The site on this MPN domain-containing protein from Deinococcus poses a mixed chemical problem. A helix presents large aromatic side chains among charged ones, beside strands and loops that offer backbone hydrogen bonds. A binder has to cover the greasy rings without leaving polar groups unpaired.

Target: MILRIPEVLWKELWSHAFRDAPRECVGLLAGNGNLVQAVYPLINVAHDPTRQYFADPQRLVRAMKVMQSEGMELLGIYHSHPNGPSVPSMTDVRNAEYDVPYLILNLRDAEVGAYLLPSKEQVDVQVA

Starting nanobody: QVQLQESGGGLVQAGGSLRLSCAASGNIFSIFINGWYRQAPGKERELVASITDDGSTNYADSVKGRFTISRDNAKNTVYLQMNSLKPEDTAVYYCAALSPDPDDTTRKRVKPKIYWGQGTQVTVSS

Predicted starting complex, target first:
């Protein structure tokens, strides 16, 4: 499986992650097939947002409705680890609810991983 | 192909101020995020401040209200104005720049290239 992200949207992912630091950011990747066509930044409302993420459910539902109305599907979910690492935490695995790639952006080292959860199978991501 | 050079560190008394500078050269037009990180002895490097292409700034909670990041695009220089310095601000400060990574596209992964300066020591005495 290969997820393709246009450079402009890829820059948006990293920019969102840096803007929210030291809080973990969270957002959605939308498009068709394997091509990302939109990024939906969400709000992290976790109890400890510097170490966890939990997307605001109302904004999540709203984003999903907009994505569907524009003929797109959920292709991935991203969040950041401001202090690393770029691998899923046990909390990330436990809380994964969607059968799409989870992208994890490590801001300390500028590293990224993409995984299917809970298996932790790695997903290839291309800048298109 | 980006080179970063910090300057402006030194020894200062608590309550004092310093201004760090980070001059960039090379393929600088690909840079889309600039940042300042710091590393105190025995601690992990931490993000202190960042500035994105659209001018948005962000700060670690420990420095918010005291530090200001800014960018002068004409001089290709990023600054960190550090006011009301405290002994706990003592660290090596590194400037950083993020750009697209052409080499990463050959492996079909989405990670930026991060360029680091060599670091400048800031020491705040009590």

Residues are numbered sequentially along each chain, not by an antibody scheme, and every substitution is in the binder. All structures and outcomes are computed, so real binding may differ.

## Round 1: F32V and T52V

With F32V and T52V, predicted binding weakens sharply. Originally, CDR1's Phe32 lies against target Trp10, Lys11 and Trp14, and CDR2's Thr52 against target Ser15. The variant has no reliable pose. Valine may be too small to replace the ring, though neither substitution is tested alone.

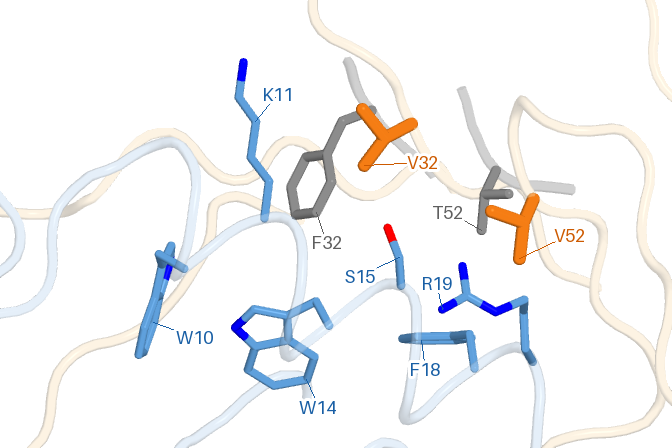
F32V and T52V near target Trp10, Trp14 and Ser15, with old side chains gray, new ones orange and target residues blue. Dashes in these pictures mark polar contacts in a single prediction; the text goes by what most predictions agree on, which may be fewer bonds.

## Round 2: R109Y and P112G

The variant with R109Y and P112G, both in CDR3, is predicted to bind far less tightly than the current lead. Tyr109 keeps arginine's hydrogen bond to target Gln122. Gly112 gains a backbone bond to target Ala110 but gives up proline's packing on target Trp10 and Trp14. Framework salt bridges to target Arg108 and Asp109 also disappear.

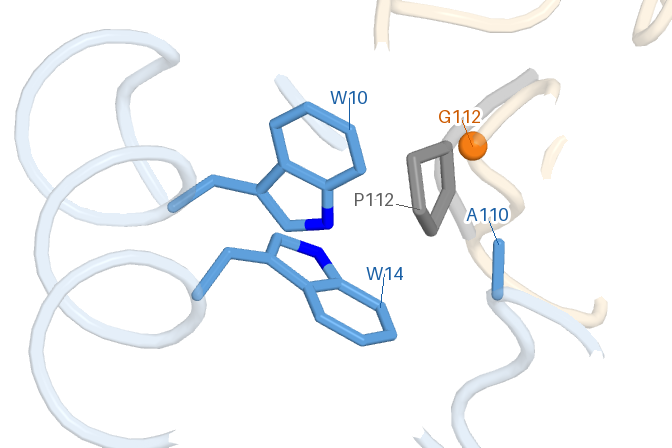
P112G beside target Trp10, Trp14 and Ala110.

## Round 3: I33L

I33L on this target: probable severe impairment. CDR1's Ile33 rests on target Trp14 and Phe18, whereas leucine yields no dependable pose. Since the two are isomers, branching probably matters here as much as greasiness.

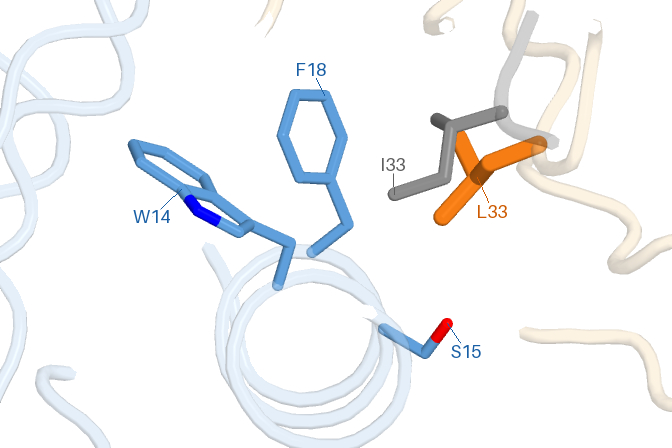
I33L beside target Trp14 and Phe18.

## Round 4: P112E

Once P112E is introduced, the modelled interaction weakens greatly. Glu112 still touches both target tryptophans and hydrogen-bonds to Trp10 and the Ala110 backbone, but binder Phe32 and Pro100 lose Trp10. Placing a charge among aromatic rings may cost more than the new bonds repay.

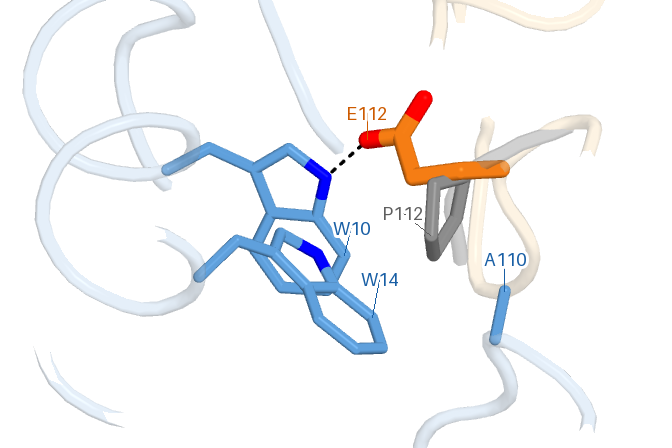
P112E beside target Trp10, Trp14 and Ala110.

## Round 5: L98F

Versus the current lead, L98F is predicted to bind worse. This CDR3 position extends its reach from target Phe18 to Trp14 and Ala110, but binder Phe32 and Ile33 both lose Trp14. The rigid ring seems to displace its neighbors.

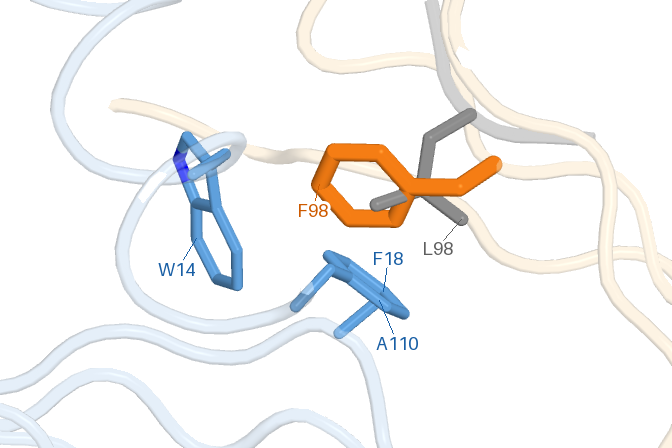
L98F beside target Trp14, Phe18 and Ala110.

## Round 6: T52V and I114M

With T52V and I114M, predicted binding improves, and both carry forward. Position 52 shifts from target Ser15 to Arg19, which gains a salt bridge with binder Asp54. In CDR3, Met114 covers target Ala110 as isoleucine did. Credit cannot be divided, but valine's acceptance here points to F32V as the likelier problem in round 1.

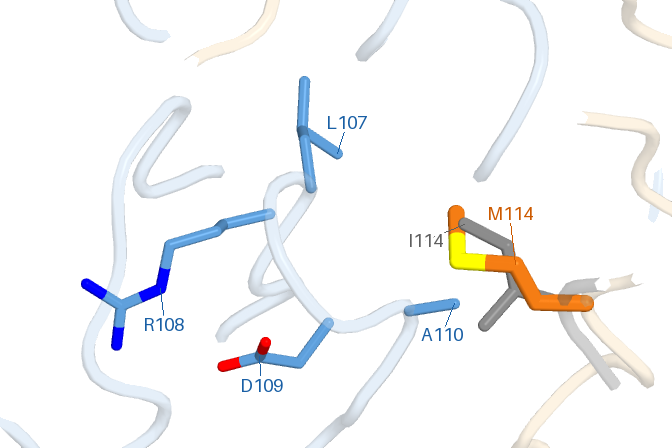
I114M beside target Arg108, Asp109 and Ala110.

## Round 7: L98M

The L98M variant is predicted to bind more tightly than the current lead, and replaces it. Met98 keeps leucine's contact with target Phe18 and adds Trp14, while binder Pro100 gains a backbone hydrogen bond to target Trp10. Flexible, unbranched methionine plausibly fits where phenylalanine crowds.

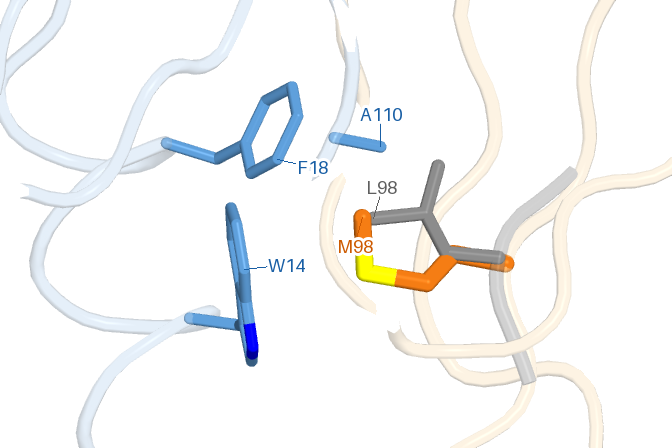
L98M beside target Trp14, Phe18 and Ala110.

## Round 8: V52Y

V52Y on this target: probable major impairment. Val52 now sits against target Ser15, whereas tyrosine packs on target Phe18 and Arg19 and hydrogen-bonds to their backbones. However, framework Tyr37 and Glu44 let go of the target's Leu107–Arg108 loop, suggesting that the added bulk tilts the binder.

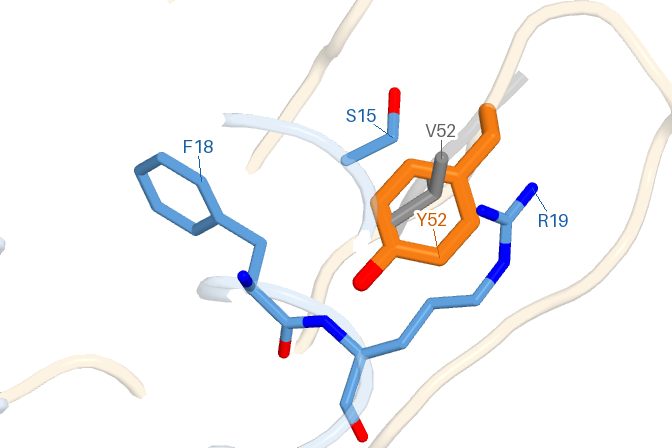
V52Y beside target Ser15, Phe18 and Arg19.

## Round 9: R107G

Once R107G is introduced, the modelled interaction weakens. In the current lead, CDR3's Arg107 lies on target Asp124 and pairs its backbone with target Val125. Glycine only grazes target Gln126 and Val127, perhaps because its flexibility loosens the loop.

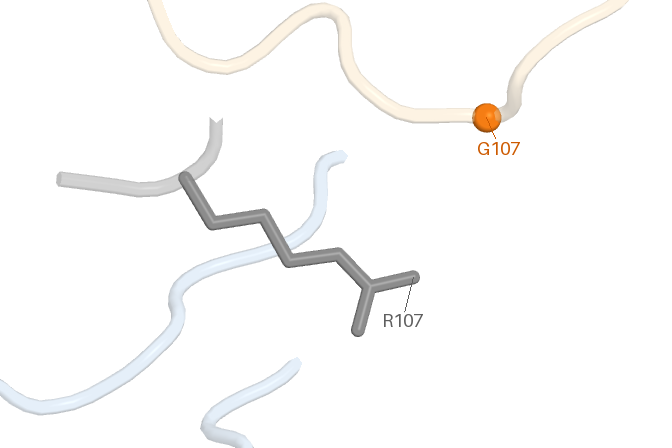
R107G, with the old binder laid onto the new pose and no target residue close enough to draw.

## Round 10: N58K and R109Q

Versus the current lead, N58K with R109Q is expected to bind far worse. CDR2's Asn58 hydrogen-bonds to the backbones of target Phe18 and Arg19; lysine merely rests against the like-charged Arg19. Neutral Gln109 forfeits the salt bridge that arginine now makes with target Glu111. Either loss could be responsible.

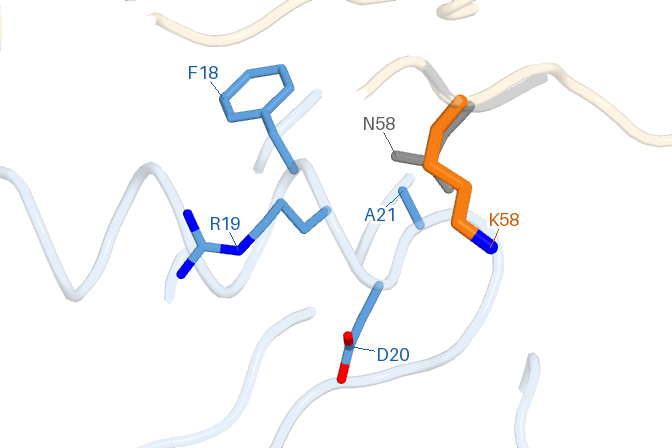
N58K beside target Phe18, Arg19 and Ala21.

## Round 11: N34M and P112A

With N34M and P112A, predicted binding improves, giving a new lead. CDR1 position 34 has no stable target contact before or after. Ala112 loses proline's contact with target Trp10, keeps Trp14 and gains a backbone bond to target Ala110, as removing the ring frees an amide hydrogen. Glycine and glutamate form that bond too, so alanine's advantage may be an uncharged methyl that still packs. Met34 could also contribute indirectly.

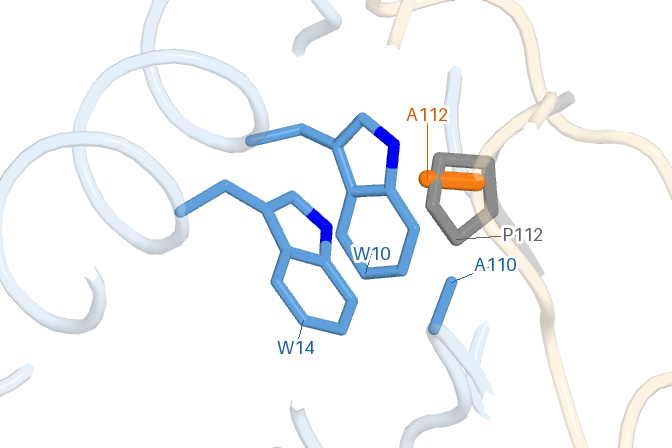
P112A beside target Trp10, Trp14 and Ala110.

## Round 12: F32M and P100L

The variant with F32M and P100L is predicted to bind much less tightly than the current lead. Met32 keeps phenylalanine's contacts with target Lys11 and Trp14 and adds Ser15. In CDR3, Leu100 reaches target Trp14 but loses proline's packing on Glu7 and backbone bond to Trp10. Both substitutions exchange a ring for a flexible chain, which may loosen the fit.

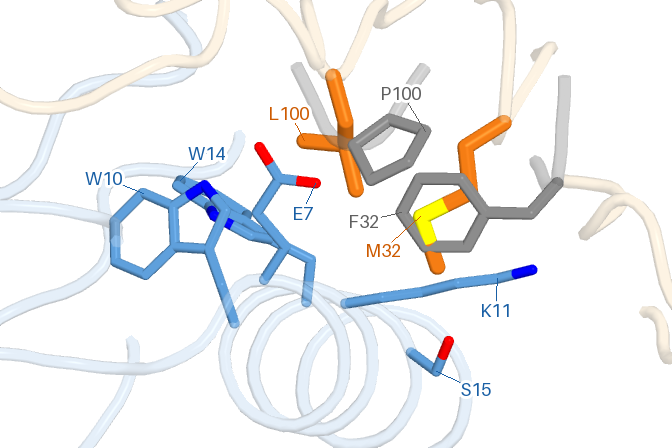
F32M and P100L beside target Glu7, Trp10, Lys11 and Trp14.

## Round 13: R107K and R109G

R107K with R109G on this target: probable heavy impairment. Lys107 keeps the charge but loses arginine's hold on target Ile2, Asp124 and Val125. Gly109 leaves target Glu111 and only brushes Trp10 and Val127. This stretch of CDR3 appears to lose its seating.

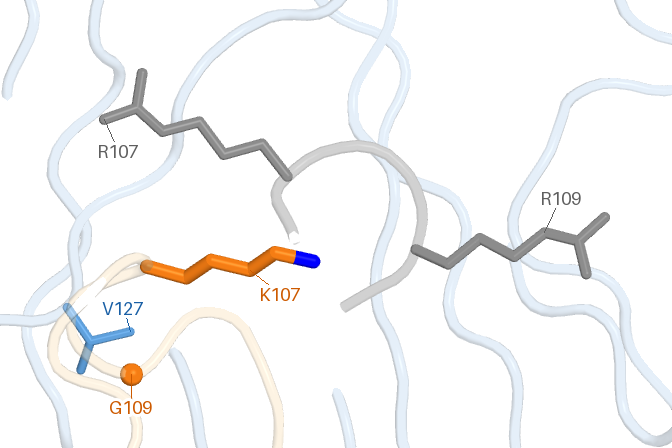
R107K and R109G near target Val127, with the old binder laid onto the new pose.

## Round 14: D54S and R107S

Once D54S and R107S are introduced, the modelled interaction weakens greatly. In CDR2, Ser54 cannot replace aspartate's salt bridge with target Arg19, and binder Asp53 loses its bridge to target Lys11. Ser107 keeps the backbone bond to target Val125 but not the packing on Ile2 and Asp124.

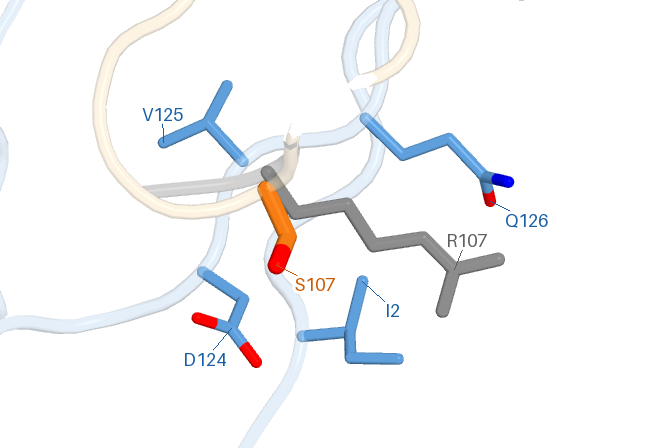
R107S beside target Ile2, Asp124 and Val125.

## Round 15: D54S and P100G

Versus the current lead, D54S with P100G is predicted to bind far worse. The same two salt bridges vanish, and Gly100 only skims target Glu7, Trp10 and Lys11, which proline holds. The recurring loss suggests that Asp54 matters, although D54S is never tested alone.

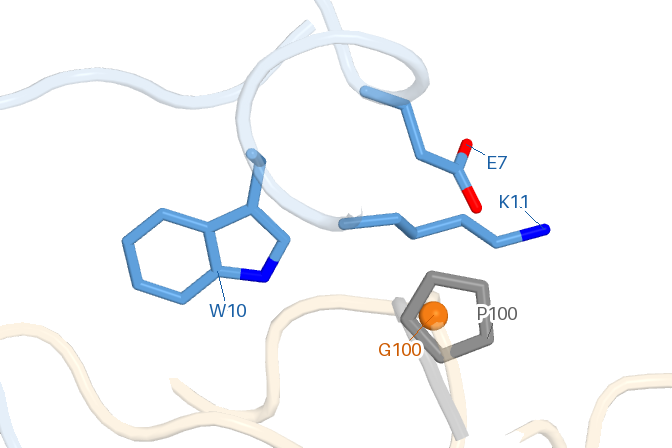
P100G beside target Glu7, Trp10 and Lys11.

## Round 16: F32D and K108R

With F32D and K108R, predicted binding weakens sharply. CDR3's Arg108 keeps lysine's backbone bond to target Gln122 and adds packing there. Asp32 abandons target Trp14 and scarcely reaches Lys11, while binder Leu47 and Ser50 lose target Phe18. Uncovering these rings seems the likelier cause.

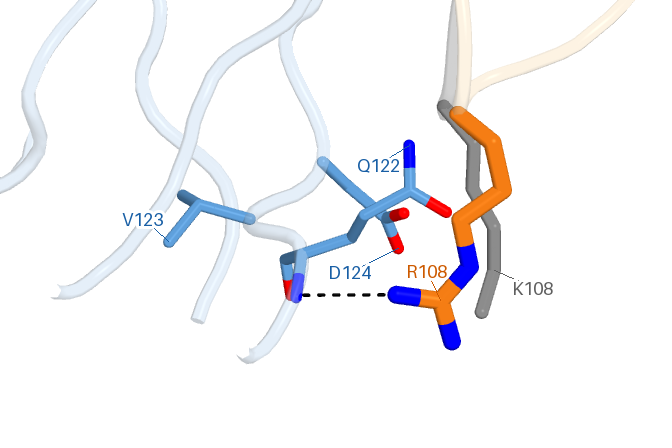
K108R beside target Gln122, Val123 and Asp124.

## What this target wants

The best design is the round 11 lead, carrying N34M, T52V, L98M, P112A and I114M. It has a confidently modelled interface and is predicted to bind far better than the starting nanobody.

Final sequence: QVQLQESGGGLVQAGGSLRLSCAASGNIFSIFIMGWYRQAPGKERELVASIVDDGSTNYADSVKGRFTISRDNAKNTVYLQMNSLKPEDTAVYYCAAMSPDPDDTTRKRVKAKMYWGQGTQVTVSS

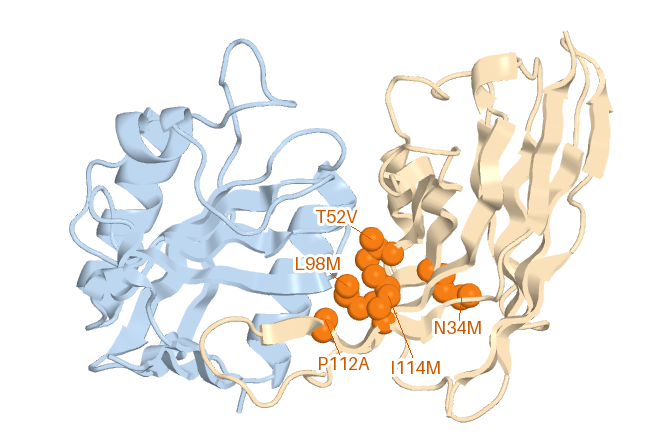
The final complex, with the target pale blue, the binder pale orange and side chains that differ from the start as orange spheres.

The predictions favor closely fitted nonpolar cover for target Trp10, Trp14 and Phe18. On the binder, that means aromatic Phe32, beta-branched Ile33, flexible Met98, rigid Pro100 and small Ala112, with Val110 alongside. Compact Val52 and Met114 suit the edges, although their benefit, like that of Met34 and Ala112, is seen only as a pair.

Around this core, the predictions favor acidic binder residues 53 and 54 facing target Lys11 and Arg19, Asn58 bonding to target backbone, and binder Arg107 and Arg109 along the target's strands. Framework Tyr37 and Glu44 secure the target's Leu107–Arg108 loop.

They disfavor charge at binder positions 32 and 112, bulky rings at 52 and 98, and glycine at the CDR3 positions tried, though several of these lessons rest on paired substitutions. Above all, avoid new contacts that come at the price of established ones elsewhere.